User: The target is probable N-acetyltransferase 14.

Target sequence: MPLREIDYGTKDYQQMLDLRYQVLRKPLGLEFTSEELDRGKKDILLGCFDDDELQGCCMLTDKGNGVAKLRQMAVRNGLQGTGIGRMLMIFAETVARDKGFKKLIMHARKSAVGFYEKLGYKIEGDEFLELTIPHYVMEKDL

Starting antibody Fv: VH: QVQLVQSGAEVKKPGASVKVSCKASGYNFLDDYMHWVRQAPGQGLEWMGYILPEDGIIKYNEKFKGKATMTSDTSASTAYMELSSLRSDDTAVYYCARTPQSRRGGDNYWGQGTTVTVSS VL: DIVMTQSPSTLSASVGDRVTITCKASQSVDKYLAWYQQKPGKAPKLLISDATKLQSGVPSRFSGSGSGTEFTLTISSLQPDDFATYFCQQVSSHPFTFGQGTKLEIK

A model of the two together, with the target as the first chain:
């Protein structure tokens, strides 16, 4: 099965950090702080693999009151539009329900709003910039 | 209520370093940007960079890379900025400022400023 | 870096006057422009975000307009509390640059 939870501090986790850097950070000239490594211990880390090679990832952060925030969605360059993002989202929803969450939220890039709308997410509120990129808050009841 | 309290004024000699603190209260420190902005005497404002604690992200204004080091202690809800190899033209008021990450009504909050004076 | 140029650098006006401060960006910043007021010895205070959105607690005599490269802060009828220095800041792209400031003085 290509979809699994990633354990903090493993080889899979290192692949996830590398993927997040290449897809999300490097294009914007961003770096990780040392405290980010500690935070990963508390979040639910999800990956889509081909054999042992990570193709896409995301994470779930507990925001309290039954709400999980989906963060750090990244798909390997050259593999966007191949269904990996959809598989990760279906898996993330399954994992979130199994852990008792009642709602998923995210800060969706404007360019990805259509992707999340097709998965049943709805825009909540006005456009804002996050890391200089247009975003919307999107949410779905589980 | 959101409040940012900065450490007190510093007088330093050239070549020294200084670490300015900014203690936040009244919001979840992880959720929002913490910026640093400087203002030299009688001058305008200069954005130095920010940290977003939730994602562990730092962005420096390239002008201050190597001069400024921004860190945080999330358990203490405190942001820090260290200035190294101080020169007289580093004399300024240094502000921390919080801005919301998303749809939170848009309120910005600024610290009171920390005066750093560099003189021989 | 996006250069933000304010005009005028200094403006003298009387209580009750209508004043206009402009801010020009060297390239488009869309709507992502803020206006700040700063009084001597104090931190800046945000007046306007997203070019036109008046912040909570800011009097309605303040308004912002513009998009792209040209922006205007207007005070419709000056009050004694409005004499201060005003800054624009673009927050569209890094680094988030400020204009050089406009000092509004009593005539």
């Amino acid at each position: 099965m290509p979809l699994r939870e990633i354990d903090y501090g493993t080889k899979d986790y290192q692949q996830m950090l590398d993927l997040r850097y290449q897809v999300l950070r490097k294009p914007l000239g961003l770096e990780f702080t040392s405290e980010e490594l500690d935070r990963g211990k508390k979040d639910i880390l999800l990956g889509c693999f081909d054999d042992d090679e990570l193709q896409g990832c995301c994470m779930l952060t507990d925001k309290g009151n039954g709400v999980a925030k989906l963060r750090q969605m990244a798909v390997r360059n050259g593999l966007q539009g191949t269904g990996i993002g959809r598989m990760l989202m279906i898996f993330a929803e399954t994992v979130a329900r199994d852990k008792g969450f009642k709602k998923l939220i995210m800060h969706a890039r404007k360019s990805a709003v259509g992707f999340y709308e097709k998965l049943g997410y709805k825009i909540e509120g006005d456009e804002f910039l996050e890391l200089t990129i247009p975003h919307y808050v999107m949410e779905k009841d589980l | 209520q959101v409040q940012l309290v900065q450490s007190g004024a510093e007088v330093k000699k050239p070549g020294a370093s200084v670490k300015v603190s900014c203690k936040a209260s009244g919001y979840n420190f992880l959720d929002d940007y913490m910026h640093w902005v400087r203002q030299a005497p009688g001058q305008g404002l200069e954005w130095m960079g920010y940290i977003l604690p939730e994602d562990g992200i730092i962005k420096y204004n390239e002008k201050f890379k190597g001069k400024a080091t921004m860190t945080s202690d999330t358990s203490a809800s405190t942001a820090y900025m260290e200035l190294s190899s101080l020169r007289s033209d580093d004399t300024a008021v240094y502000y921390c400022a919080r801005t919301p990450q998303s749809r939170r009504g848009g309120d910005n909050y600024w610290g009171q400023g920390t005066t750093v004076t560099v003189s021989s | 870096d996006i250069v933000m140029t304010q005009s005028p650098s200094t403006l003298s006006a009387s209580v009750g006057d209508r004043v206009t401060i402009t801010c020009k960006a060297s390239q488009s910043v869309d709507k992502y422009l803020a206006w700040y007021q700063q009084k001597p010895g104090k931190a800046p205070k945000l007046l306007i975000s997203d070019a036109t959105k008046l912040q909570s607690g800011v009097p309605s005599r303040f308004s912002g307009s513009g998009s792209g490269t040209e922006f205007t802060l207007t005070i419709s009828s000056l009050q004694p509390d409005d004499f201060a220095t005003y800054f624009c800041q673009q927050v569209s792209s890094h680094p988030f640059t400020f204009g050089q400031g406009t000092k509004l003085e009593i005539k």

Model: All the structures and binding effects discussed here are computed predictions, not measurements.

User: With each chain numbered sequentially, H: and L: marking the antibody's heavy and light chains and target residues unprefixed, what does H:D31E in CDR-H1 do?

Model: Predicted binding is essentially unchanged. H:D31 forms a salt bridge with K63 on a target strand, and glutamate keeps it despite being one methylene longer. The flexible lysine seems to accommodate either acid. The starting design remains the current lead.

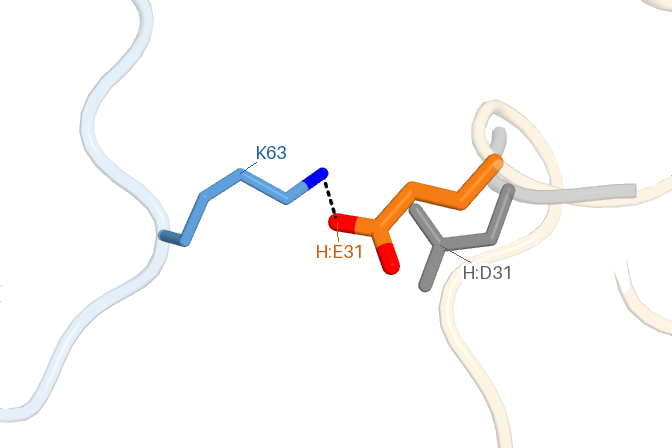
H:D31E beside K63, with the old side chain in gray, the new one in orange and the target in blue. The close-ups each come from a single predicted structure, whose polar contacts are dashed; only those that persist from model to model count as bonds in the text.

User: What about H:K59D in CDR-H2?

Model: Predicted affinity is lower. H:K59 hydrogen-bonds to the backbone of L28 and rests against the loop residue L30, whereas aspartate makes no lasting contact. It is probably too short to reach, and it cannot donate that hydrogen bond. Nearby, H:G56 and H:I58 lose their hold on T33, and new packing elsewhere, including H:L30 against R39, apparently fails to compensate.

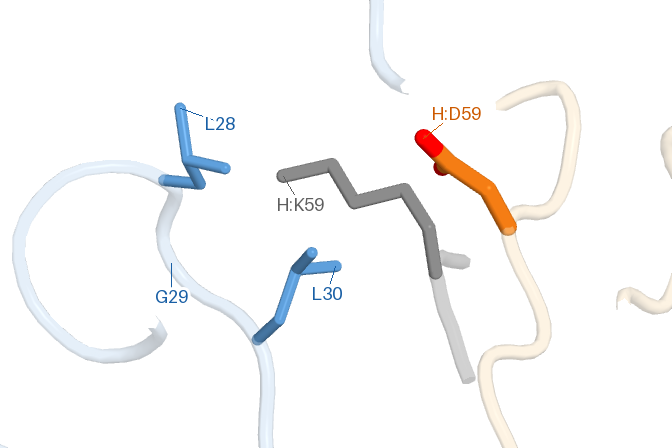
H:K59D with target residues L28, G29 and L30.

User: How does H:E54R + L:Y32F, in CDR-H2 and CDR-L1, compare?

Model: This mutant shows a large predicted loss. In the current lead, H:E54 forms salt bridges with K63 and K69, lies against R71, and hydrogen-bonds through its backbone to R39 and R71. L:Y32 hydrogen-bonds to E127 and leans on L129.

The mutant cannot be placed reliably on the target, so its contacts are unknown. Arginine would plausibly be repelled by the basic patch, and phenylalanine lacks tyrosine's hydrogen-bonding hydroxyl, but their effects cannot be separated here.

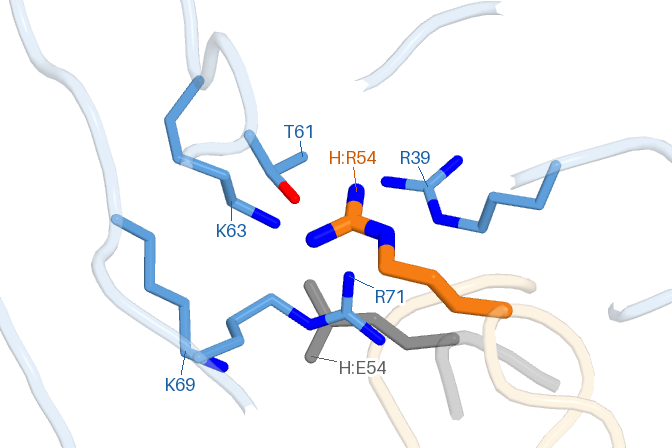
H:E54R laid onto the earlier design's pose, with R39, T61, K63, K69 and R71.

User: What happens with H:R103G + L:S92G, in CDR-H3 and CDR-L3?

Model: Predicted affinity stays about the same. H:R103 has no stable partner in the current lead, and glycine there only grazes F128. Serine and glycine at L:92 both just brush L129 and T132. H:Q101 gains a hydrogen bond to E130 without evident benefit. Neither removed side chain appears to contribute much here, and the pair is not carried forward.

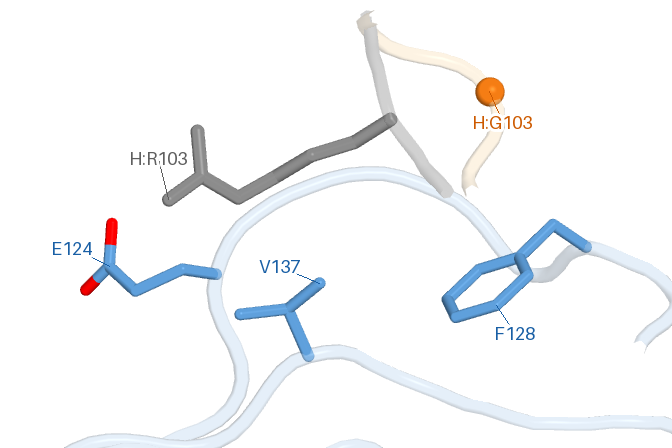
H:R103G with target residues E124, F128 and V137.

User: And H:E54Y on its own?

Model: Predicted binding is reduced. Tyrosine sits against R39 and R71, keeps the backbone hydrogen bond to R39, and adds hydrogen bonds to D43 and T61. However, the salt bridges to K63 and K69 disappear, along with the backbone hydrogen bond to R71. This suggests that a negative charge suits these basic strand residues better than a neutral ring does, even one with contacts of its own.

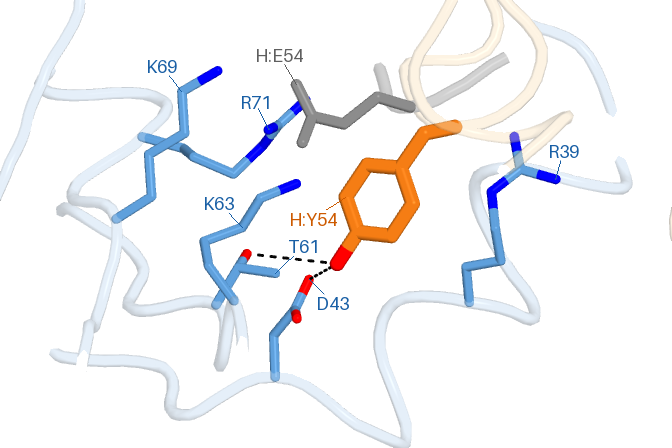
H:E54Y among R39, D43, T61, K63, K69 and R71.

User: What does H:S102M + L:S92M do in the CDR3 loops?

Model: The result is a predicted loss. H:S102 fits against F128, while the longer methionine makes only glancing contact with it. L:M92 stays as marginal to L129 and T132 as the serine is. A small residue may fit better beside F128, though either substitution could be responsible.

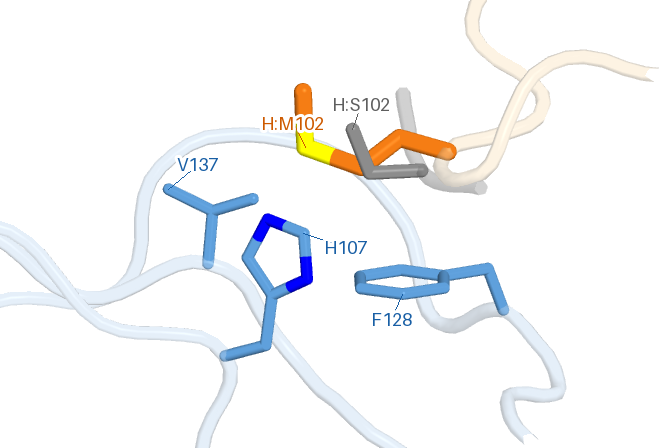
H:S102M with target residues H107, F128 and V137.

User: How about H:L30Y in CDR-H1?

Model: There is no appreciable change in predicted binding. Leucine only skims R39 on a target helix, and tyrosine lies more fully against it, as aromatic rings often do with arginine. Meanwhile, H:E54 loses its backbone hydrogen bond to R39, and H:K59 comes away from the target's L30. These changes may offset each other, and the leucine stays.

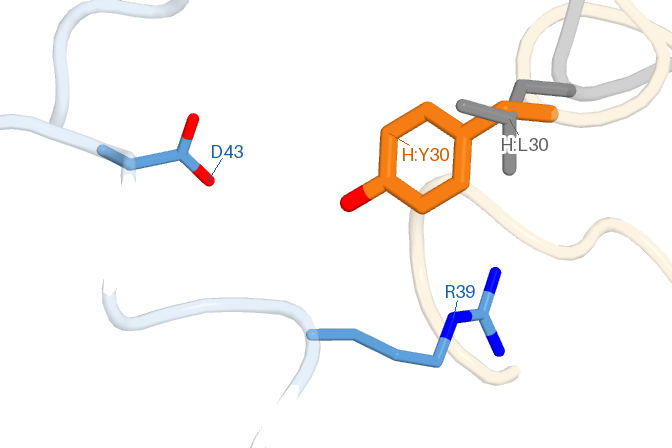
H:L30Y with target residues R39 and D43.

User: What is the effect of H:Q101H in CDR-H3?

Model: Predicted affinity is about level with the current lead, which is still the starting design. Glutamine rests on H107 and E130, whereas histidine finds no consistent partner. The contacts of H:S102 with F128 and H:K59 with L30 also lapse. H:R103 now packs against and hydrogen-bonds to H107, which may compensate, although it also approaches the like-charged K69.

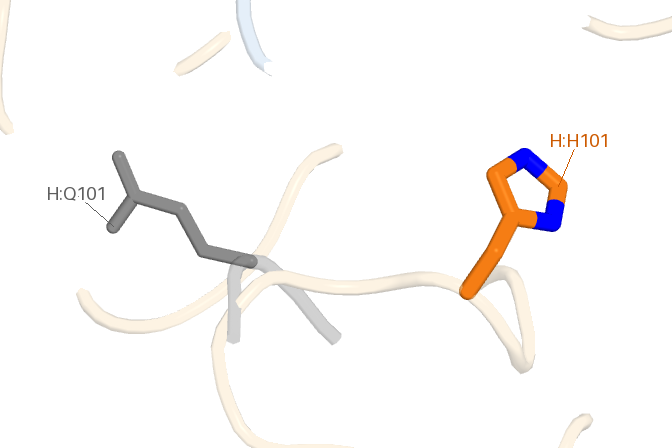
H:Q101H with the old binder laid onto the new pose and no target residue close enough to draw.

User: What about L:Y32W in CDR-L1?

Model: This substitution brings a predicted gain. Tyrosine hydrogen-bonds to E127 and contacts L129, while tryptophan gives up the hydrogen bond and spreads across E127, F128 and L129. Its larger ring probably covers more of this stretch, where a target loop runs into a strand. H:Q101 loses its contact with E130, but the mutant becomes the current lead.

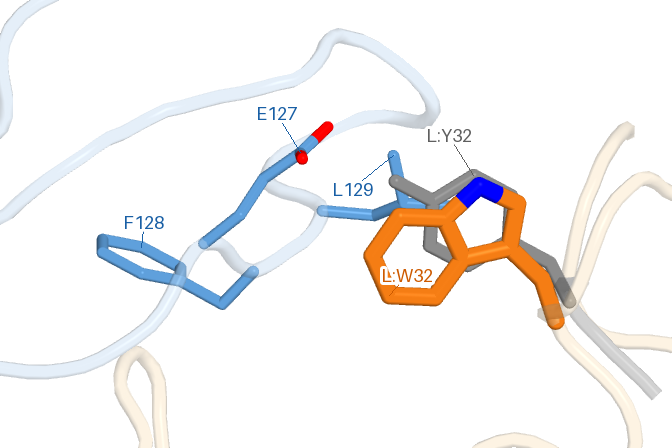
L:Y32W with target residues E127, F128 and L129.

User: From that lead, what does L:W32I do?

Model: Predicted affinity is far lower. Isoleucine keeps the contact with L129 but loses E127 and F128. Elsewhere, H:S102 leaves F128 and H:G56 loses its backbone hydrogen bond with T33, while H:Y33 and H:T74 pick up contacts with E130 and E35, respectively. Hydrophobicity alone seems insufficient at L:32, where a broad, flat ring reaches more of the target. The tryptophan stays.

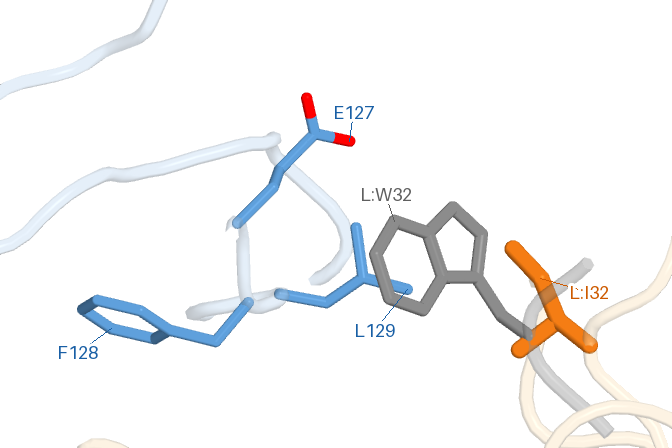
L:W32I with target residues E127, F128 and L129.

User: And L:S93R in CDR-L3?

Model: Predicted binding holds steady. Serine sits at the fringe of the interface, just grazing the loop residue T132, and arginine does no more. The added charge finds no partner on the target, and the substitution is not kept.

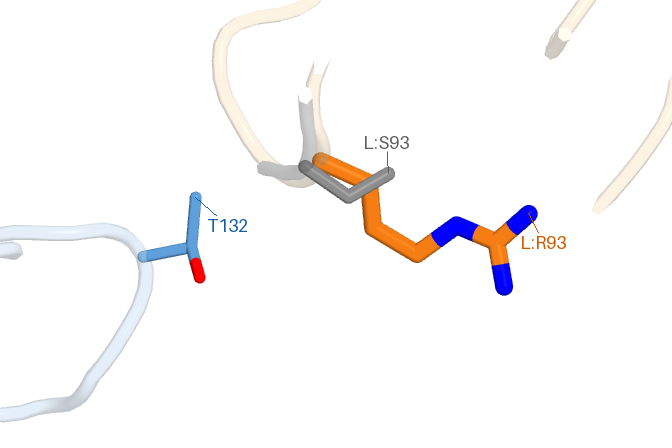
L:S93R beside target residue T132.

User: How does H:Y50F + H:Q101Y, in CDR-H2 and CDR-H3, fare?

Model: The pair reduces predicted binding. Phenylalanine at H:50 preserves the packing against L131. Tyrosine at H:101 gives up glutamine's contact with H107 and only brushes L129. H:S102 also loses F128, although H:Y33 gains E130. A poor fit of the bulky ring in CDR-H3 is plausible, but a cost from removing the H:Y50 hydroxyl cannot be excluded.

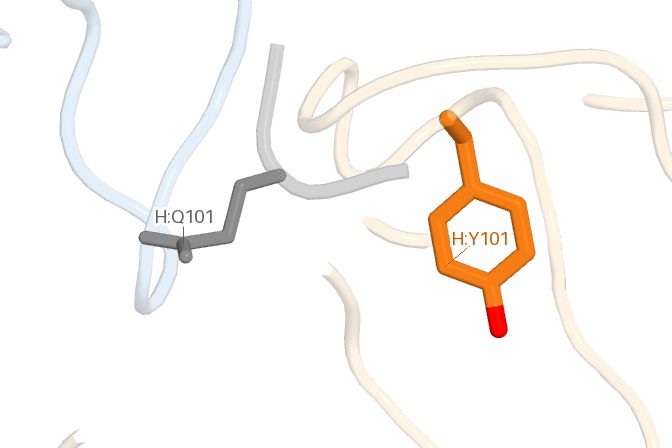
H:Q101Y with the old binder laid onto the new pose and no target residue near enough to show.

User: What happens with H:Q101I + H:R103P, both in CDR-H3?

Model: Predicted affinity is higher. Isoleucine keeps the contact with H107 and also reaches E130. In the lead carrying L:Y32W, H:R103 lies against F128, and proline preserves that contact. A compact, branched side chain may fit these strands well, and proline may stiffen the loop, but neither substitution can be credited alone. Both join L:Y32W in the current lead.

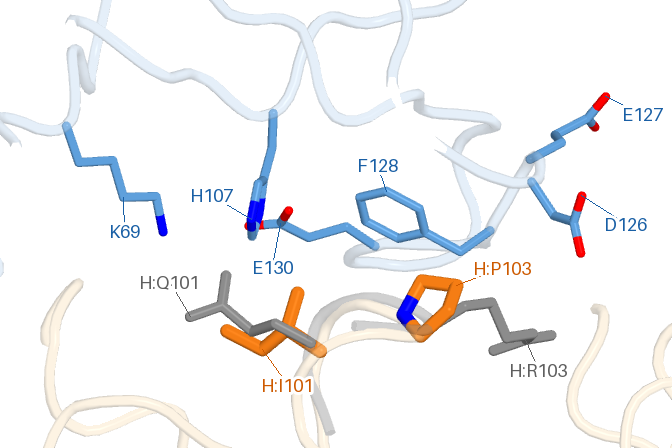
H:Q101I + H:R103P with K69, H107, D126, E127, F128 and E130.

User: What about H:D32Y in CDR-H1?

Model: Predicted binding is improved. Neither aspartate nor tyrosine makes a persistent contact with the target, so direct contacts do not explain the result. H:L52 newly settles against L131, which could reflect an indirect adjustment of the neighboring loops. H:D32Y is added to the current lead.

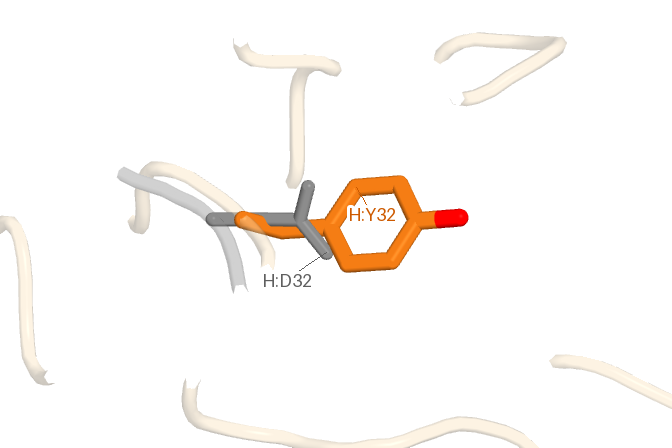
H:D32Y, with no target residue close enough to draw.

User: What does H:E54A + H:R104D do, in CDR-H2 and CDR-H3?

Model: Predicted binding is greatly reduced. In the current lead, H:E54 forms salt bridges with K63, K69 and R71, while H:R104 pairs with E124 and E139 and rests on V137. The mutant has no dependable modelled pose, so its contacts cannot be described. Alanine removes the charge facing a basic patch, and aspartate would put an acid among acids. Either could be costly, and neither is kept.

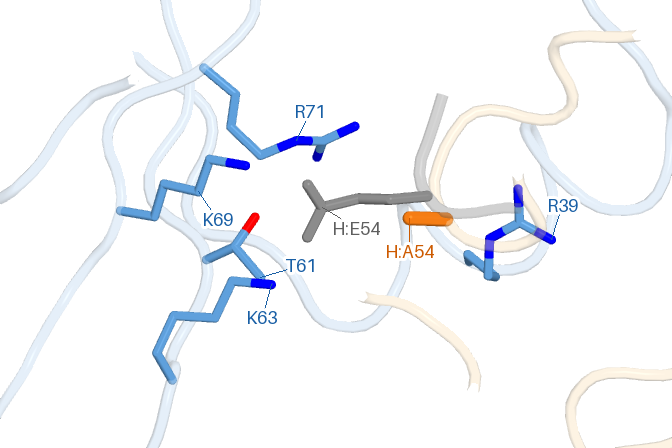
H:E54A laid onto the earlier design's pose, with R39, T61, K63, K69 and R71.

User: Which design is best overall?

Model: It is the mutant carrying H:D32Y + H:Q101I + H:R103P + L:Y32W. Its predicted affinity is far higher than the starting design's, and its interface is modelled with confidence.

Final sequence: VH: QVQLVQSGAEVKKPGASVKVSCKASGYNFLDYYMHWVRQAPGQGLEWMGYILPEDGIIKYNEKFKGKATMTSDTSASTAYMELSSLRSDDTAVYYCARTPISPRGGDNYWGQGTTVTVSS VL: DIVMTQSPSTLSASVGDRVTITCKASQSVDKWLAWYQQKPGKAPKLLISDATKLQSGVPSRFSGSGSGTEFTLTISSLQPDDFATYFCQQVSSHPFTFGQGTKLEIK

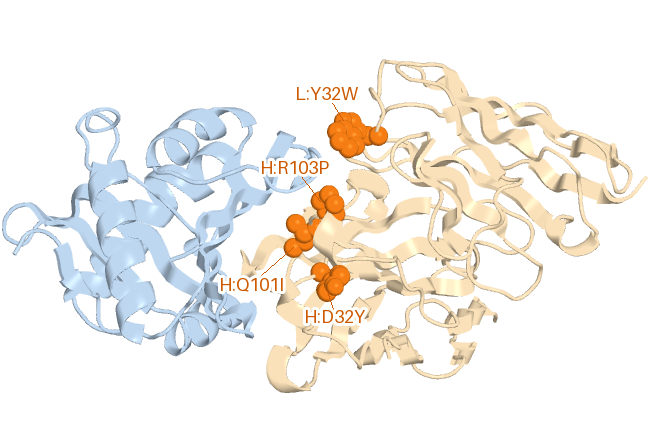
The whole final complex, with the target in pale blue, the binder in pale orange and the side chains that differ from the start as orange spheres.

User: What does this target want from a binder?

Model: The predictions favor complementary charges combined with close packing along E127 to T132. Acids belong opposite the basic strand residues: glutamate at H:54 for K63, K69 and R71, aspartate at H:55 for R71, and either acid at H:31 for K63. H:R104 supplies the opposite charge for E124 and E139, though its contribution is not isolated.

For packing, the favored residue at L:32 is tryptophan, spanning E127 to L129. In CDR-H3, H:I101 and H:P103 are favored as a pair around the small H:S102, together covering H107, F128 and E130. The aromatic and aliphatic side chains of H:Y50, H:L52 and H:I57 gather around L131, H:Y33 hydrogen-bonds to its backbone, and L:H94 and L:F96 meet T132. Tyrosine is preferred to aspartate at H:32, apparently for indirect reasons.

The predictions argue against removing the acid at H:54, replacing the ring at L:32 with a smaller aliphatic side chain, or putting aspartate at H:59. Tyrosine at H:101, methionine at H:102 and aspartate at H:104 are also suspect, though each appears only alongside another substitution. Larger side chains at the fringe, as in H:L30Y and L:S93R, bring no predicted gain.